# A helical minibinder against a gammaproteobacterial DUF3861 family protein

The binder covered a largely helical face of the target, a DUF3861 family protein from Gammaproteobacteria. Nonpolar side chains ran through this surface, with lysines, arginines and a few other polar residues along its margins.

Target sequence: MPHQYRVQVQSLDGEAPALQFECQNHDDIFAILALSKGKLAMSEQEQQAFIVGLKLFGEVMMQHRKDELFKEFLPHFKQFMGQLKRTARGQAVGTDPSRE

Starting binder, 67 residues: QSEEEIVDEIEDAIEQEYFHIEFWLDLLEAFDPDNVEAIRELEEKLEALEALLELVAEIKRRIRRRQ

Predicted structure:
């Protein structure tokens, strides 16, 4: 069952308005936020932005996976996710024989 | 609605589920690799979906041979 979220974007600079919308995601974003804490060489705020951005982008990309915009990108996204796994686990590429 | 259209819709649904499970599996392997039970469960689901896609491919080939 998909998870429901409300996303709010509020400018802290200037006089820009707030954006609010509701969306779905197949995953518990807060579970991934907790699990990923401290696992990347980023500030906490950067990690939060990265994970939330990744999950929101990934959901839209999945729904439009056959569109010209995303179809050619999907292999590159898979490569990025592979590199993310290696980076988060602290392993150099090719040093884990079980992963060949 | 033709047989081919029904099978294509089923295939699309299986592919969407595969992508969602694969994405979550990648995240668990990155951020919770010690959760071997959850990872194994997701891997088994991916294997089952791969088997279903093979069955769908066979069904599509049989429909086309009748043309």
């Amino acid at each position: 069952m998909p998870h429901q979220y409300r996303v709010q974007v509020q400018s802290l600079d200037g006089e820009a308005p707030a954006l609010q919308f509701e969306c779905q995601n197949h995953d518990d974003i807060f579970a991934i936020l907790a699990l990923s804490k401290g696992k990347l060489a980023m500030s906490e705020q950067e990690q939060q932005a990265f994970i939330v951005g990744l999950k929101l982008f990934g959901e839209v990309m999945m729904q439009h996976r056959k569109d010209e915009l995303f179809k050619e990108f999907l292999p590159h996204f898979k490569q990025f996710m592979g590199q993310l796994k290696r980076t988060a686990r602290g392993q150099a590429v090719g040093t884990d024989p079980s992963r060949e | 609605q033709s047989e081919e259209e029904i099978v294509d819709e089923i295939e699309d649904a299986i592919e969407q589920e595969y992508f969602h499970i694969e994405f979550w599996l990648d995240l668990l392997e990155a951020f919770d690799p010690d959760n071997v039970e959850a990872i194994r469960e997701l891997e088994e689901k991916l294997e089952a979906l791969e088997a279903l896609l093979e069955l769908v491919a066979e069904i599509k080939r049989r429909i086309r041979r009748r043309q």

The binder's first helix supplied nearly all the contacts, running from target R65 and K66, past M62 and M81, to L35 and A88. All structures, and all judgments of whether binding rose, fell or held, were computed rather than measured. Each variant was built on and compared with the best design so far, called the parent. Edits always refer to the binder.

## Variant 1

E15Q+F23L was expected to lower affinity for the target. Binder F23 had reached target L54, K55, G58, M62, F77 and M81, whereas the smaller leucine met only F77 and M81. Glutamine at 15 replaced salt bridges to target R65 and K66 with a hydrogen bond to R65. Either loss could have mattered, and the starting design remained the parent.

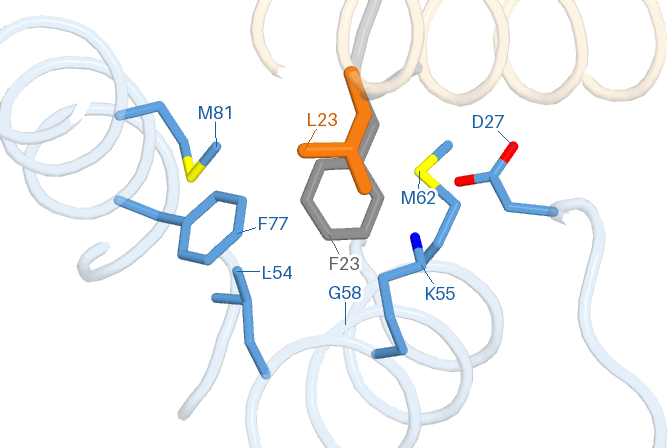
F23L near target L54, M62, F77 and M81, with the old side chain in gray, the new in orange and target residues in blue. Each close-up shows one of several predicted models, with close polar atoms joined by dashes; the text counts only contacts that most of the models share.

## Variant 2

F19L+D26Y+F31A was a probable severe impairment and was dropped. The variant could not be placed reliably on the target. In the parent, F19 had touched target M62, D26 had paired with target K85, and F31 had nestled among target L35, L40, I51, L84 and A88. Removing that last ring was a plausible cause, though not separable from the other edits.

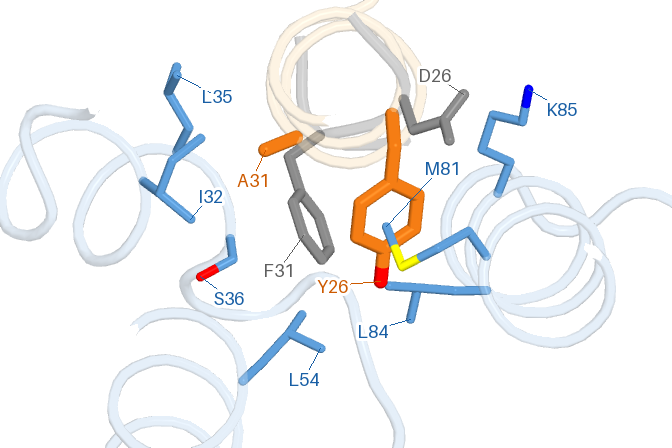
F31A and D26Y, superimposed on the parent's pose, near target L35, M81, L84 and K85.

## Variant 3

For D12W+F19I+L27F, the prediction was serious harm to binding, and the parent stood. No dependable binding mode emerged. Tryptophan removed the charge that had paired with target R65 and K66, isoleucine replaced the ring against target M62, and phenylalanine added bulk where leucine had fitted between target I32, K55 and M81.

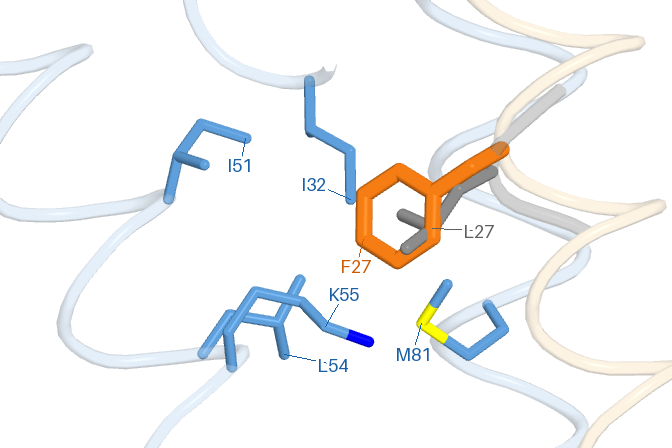
L27F among target I32, L54, K55 and M81.

## Variant 4

D12N+Q16L seemed to enhance predicted affinity and became the parent. Asparagine gave up the salt bridges to target R65 and K66 but still hydrogen-bonded to R65. Binder Q16 had only grazed that arginine, while leucine settled against target M62, a suitably nonpolar partner. Binder E17 also gained a hydrogen bond to target H26. Covering the methionine may have outweighed the lost charge pairs.

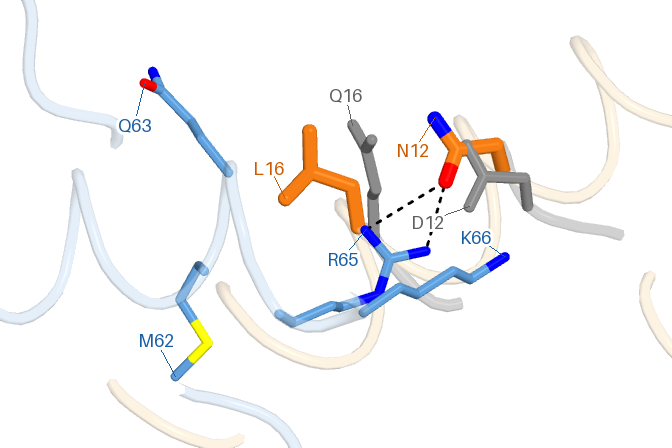
D12N and Q16L beside target M62, Q63, R65 and K66.

## Variant 5

Modelled binding after L27Y+E29Q was much weaker, so neither edit was kept. Tyrosine retained the leucine's partners and reached target L54, but binder F23 lost L54 and K55, as though the new ring had displaced it. Glutamine at 29 traded a salt bridge with target K85 for a hydrogen bond, and binder D26 lost its pairing with target K78.

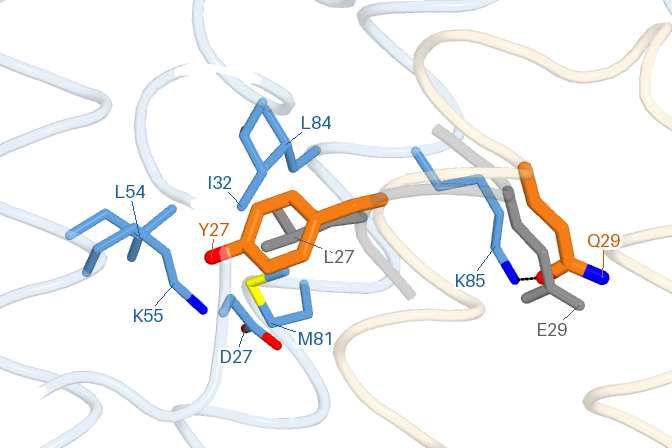
L27Y and E29Q near target I32, L54, K55 and K85.

## Variant 6

E17R+H20N+L27Y was expected to lower affinity sharply and was discarded. Arginine at 17 lost hold of target H26, while asparagine at 20 hydrogen-bonded to H26 but no longer reached target M62. Binder F23 again parted from target L54 and K55. Seeing this shift in both variants with L27Y suggested that tyrosine crowded its neighbour.

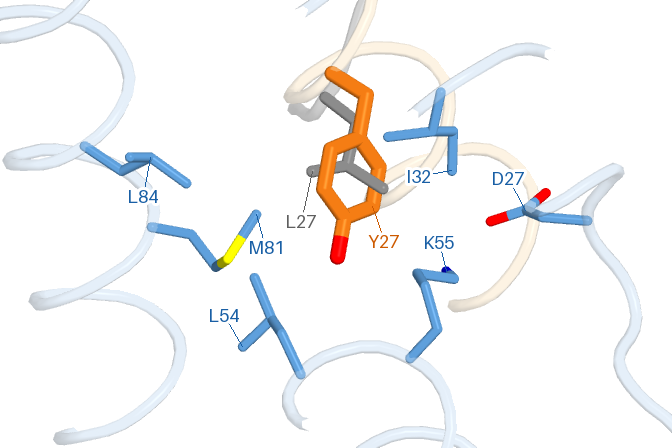
L27Y among target I32, L54, K55 and M81.

## Variant 7

D26G+L27E was a probable impairment, leaving the parent in place. Glycine, which also tends to destabilize helices, gave up salt bridges to target K78 and K85 and scarcely met M81. Glutamate at 27 paired with target K55, but lost M81 and brought its negative charge close to target D27. The new salt bridge apparently could not offset these costs.

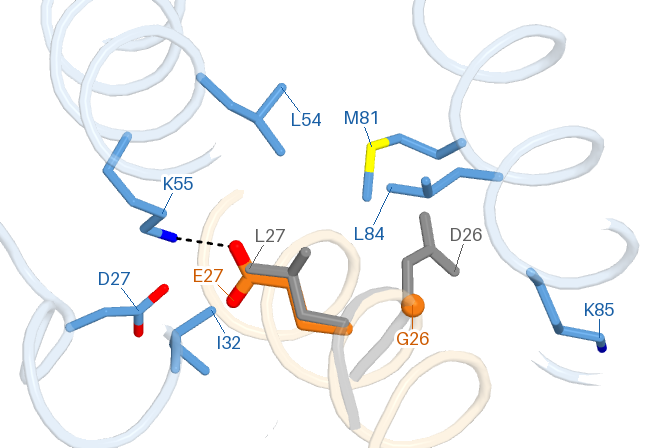
L27E and D26G near target D27, K55, M81 and K85.

## Variant 8

With F19Y+H20Q+W24R, predicted binding hardly changed, and the parent was retained. Tyrosine at 19 kept target M62 and R65, and glutamine at 20 added hydrogen bonds to target H26 and E59. Arginine at 24 lost the tryptophan's contact with target I32 but bonded to D27 and the H26 backbone. Binder E17 lost its hydrogen bond to target H26, so gains and losses may have cancelled.

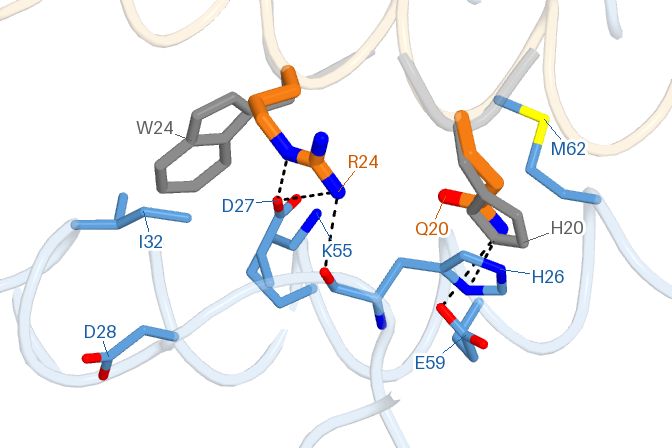
H20Q and W24R near target H26, D27, I32 and E59.

## Variant 9

N12Q+H20W seemed to diminish predicted affinity greatly and was set aside. The complex had no trustworthy arrangement. Glutamine lengthened the side chain that had bonded to target R65, and tryptophan may have been too large for the space that histidine had occupied between target H26 and M62.

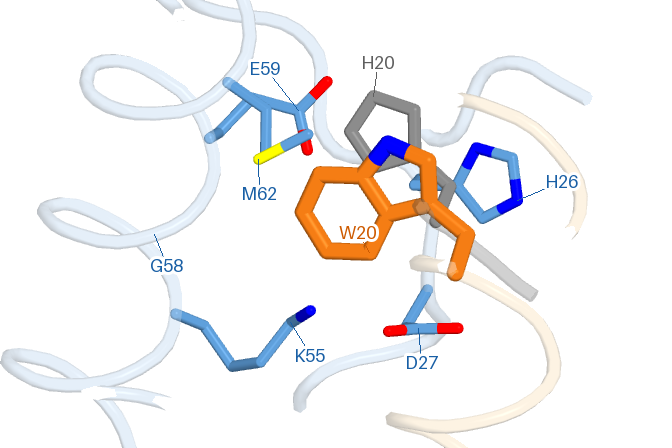
H20W near target H26, E59 and M62.

## Variant 10

Computed binding after W24Y+F31E was far weaker, and the parent stayed. The variant found no convincing position on the target. Tyrosine kept an aromatic ring where tryptophan had met target D27 and I32. Glutamate was the more drastic change, since a charge would be costly to bury among target L35, L40, I51 and L84.

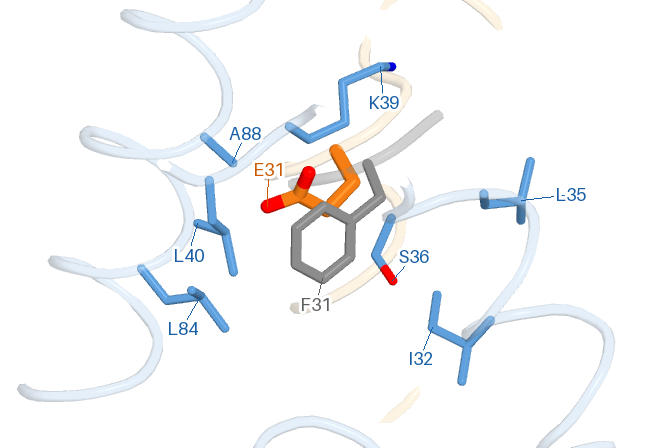
F31E, superimposed on the parent's pose, near target L35, K39, L40 and L84.

## Variant 11

E17D+E29L was expected to reduce affinity and was not kept. The shorter aspartate no longer reached target H26, although binder H20 gained a hydrogen bond to it. Leucine at 29 still lay against target K85 but could not pair with its charge. Both glutamates had thus made polar interactions that their replacements lacked.

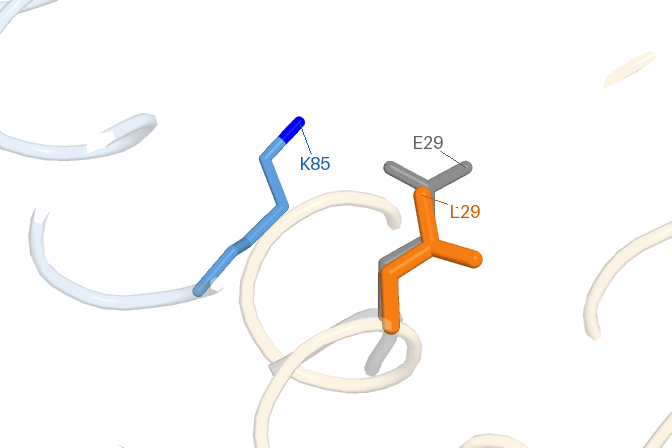
E29L beside target K85.

## Variant 12

F23W+F31V was a probable major impairment and was abandoned. Its placement on the target was uncertain. Tryptophan may have overfilled the space bounded by target L54, M62, F77 and M81, while the short, branched valine was unlikely to span the pocket between target L35 and A88 as phenylalanine had.

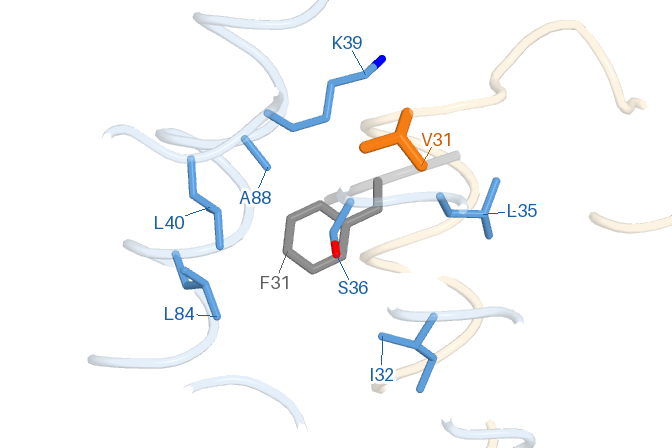
F31V among target L35, L40, L84 and A88.

## Variant 13

For F23I+D26Q, the prediction was a marked loss of binding, and the parent was unchanged. Isoleucine kept target M62, F77 and M81 but, like leucine earlier, fell short of L54 and K55. Glutamine at 26 stayed against target M81 without the salt bridges to K78 and K85. Binder F19 moved from target R65 toward M61, L74 and K78, evidently without compensating.

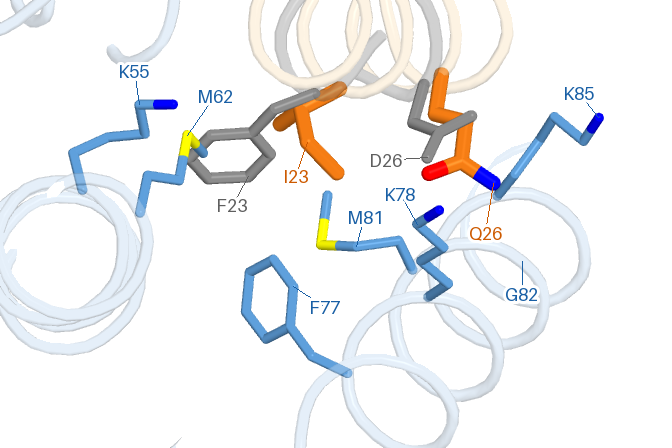
F23I and D26Q near target K55, F77, K78, M81 and K85.

## Variant 14

H20Q+I21T seemed to raise predicted affinity and was carried forward. Glutamine preserved the histidine's contacts with target H26 and M62, and its amide hydrogen-bonded to target E59. Position 21 only brushed target H26, before and after. Binder L16 also reached target Q63, and binder F23 met target G58. The E59 bond was a plausible contributor, although H20Q had brought no net gain with different companions in variant 8.

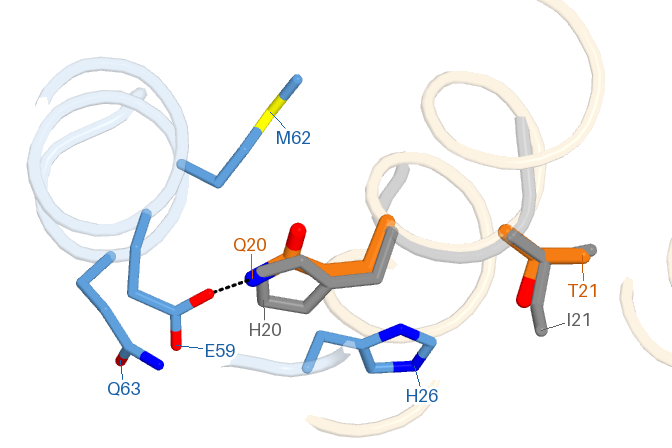
H20Q and I21T near target H26, E59, M62 and Q63.

## Variant 15

Modelled binding after D26S+E29K+F31L was much weaker, and all three edits were dropped. No well-defined complex was obtained. Serine shortened a side chain that had touched target M81, and lysine put a positive charge beside target K85, formerly the glutamate's partner. Leucine kept position 31 nonpolar but lacked the broad ring that had filled its pocket.

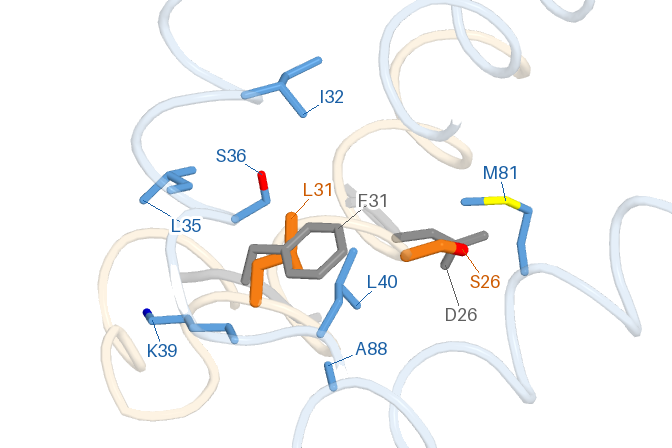
F31L and D26S near target L35, L40, M81 and A88.

## Variant 16

Q20H+D32F was expected to lower affinity substantially, so the parent was retained. Restoring histidine removed the hydrogen bond to target E59, and binder F23 lost target G58. Phenylalanine at 32, in the loop after the first helix, touched target L35 just as aspartate had. These modest contact changes did not explain the size of the drop.

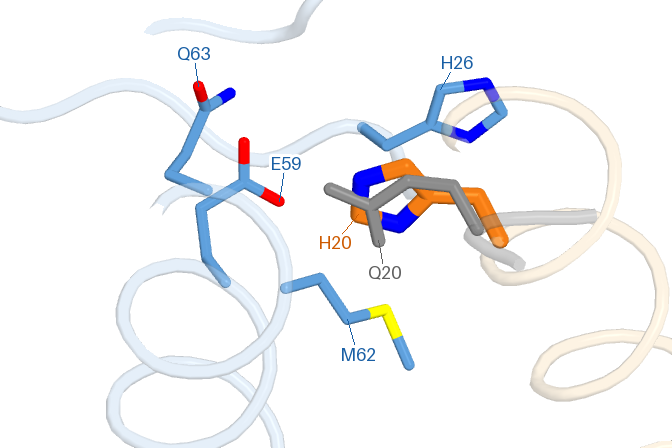
Q20H near target H26, E59, M62 and Q63.

## Variant 17

E41A+R65A probably made no difference to predicted binding and was not adopted. Both positions lay on the binder's second helix, and neither engaged the target consistently before or after the change. Trimming them to alanine presumably left the interface undisturbed.

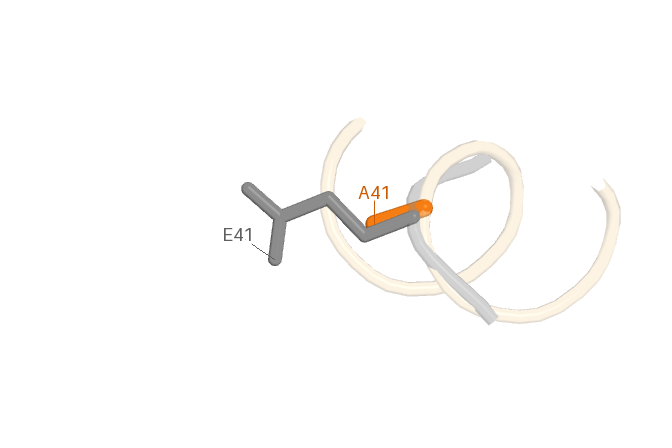
E41A, with no target residue close enough to be drawn.

## Variant 18

With D26N+F31L, predicted binding suffered heavily, and the parent stood. Again the binder could not be located with confidence. Asparagine preserved the size of the aspartate beside target M81, though not its charge. That such a mild companion edit gave the same result as variant 15 pointed toward the loss of the F31 ring, without isolating it.

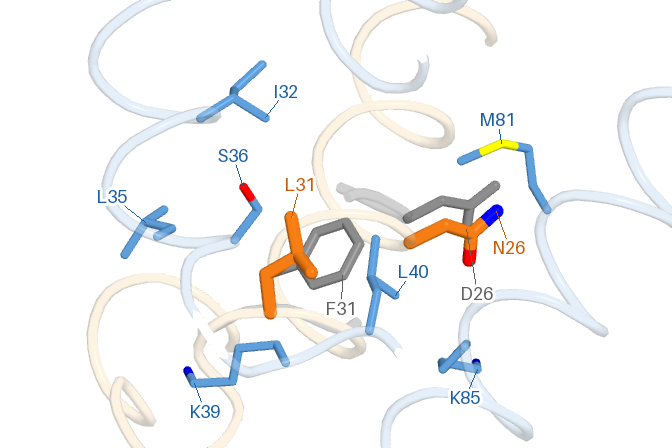
F31L and D26N near target L35, L40, M81 and K85.

## Variant 19

E15D+L16Y+W24Y seemed to enhance predicted affinity and became the parent. Aspartate at 15 kept the salt bridge to target R65 but lost K66. Tyrosine at 16 retained target M62 and Q63, extended to H26 and hydrogen-bonded to E59, suiting a patch both nonpolar and polar. Tyrosine at 24 kept target D27 and I32. Binder F23, L27 and F31 each shed a contact, while D26 gained one with target K85. The wider reach of Y16 was a likely, but unseparated, source of the gain.

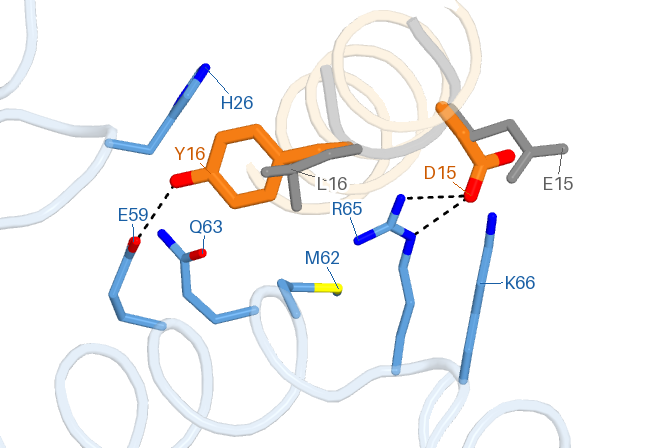
L16Y and E15D near target H26, E59, M62, R65 and K66.

## What the predictions favored

Variant 19 was the best design overall, with a confidently modelled interface and predicted binding far better than at the start. It carried D12N+E15D+Q16Y+H20Q+I21T+W24Y.

Final binder: QSEEEIVDEIENAIDYEYFQTEFYLDLLEAFDPDNVEAIRELEEKLEALEALLELVAEIKRRIRRRQ

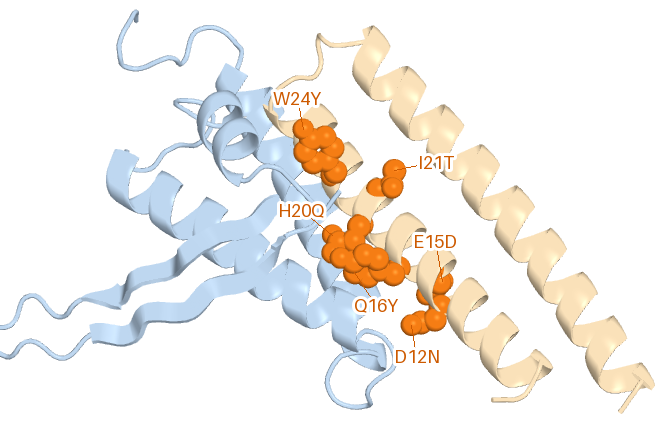
The final complex, with the target in pale blue, the binder in pale orange and side chains that differ from the start as orange spheres.

The predictions favored a nonpolar core of three binder residues: F23 against target L54, M62, F77 and M81; L27 between target I32 and M81; and F31 among target L35, L40, I51, L84 and A88. Every variant altering one of them fared worse, though always alongside other edits.

Around this core, they favored an aromatic ring at binder 19 against target M62 and tyrosine at 24 against target D27 and I32. Binder Y16 and Q20 combined contact with target M62 and hydrogen bonds to E59. At the margins, the preferred design placed N12 and D15 by target R65, E17 by target H26, and acidic residues at 22, 26 and 29 facing target K78 and K85.

The changes to avoid, on these predictions, were replacing either core phenylalanine, putting a ring or a charge at 27, placing tryptophan at 20, and removing the acidic side chains that faced target K85.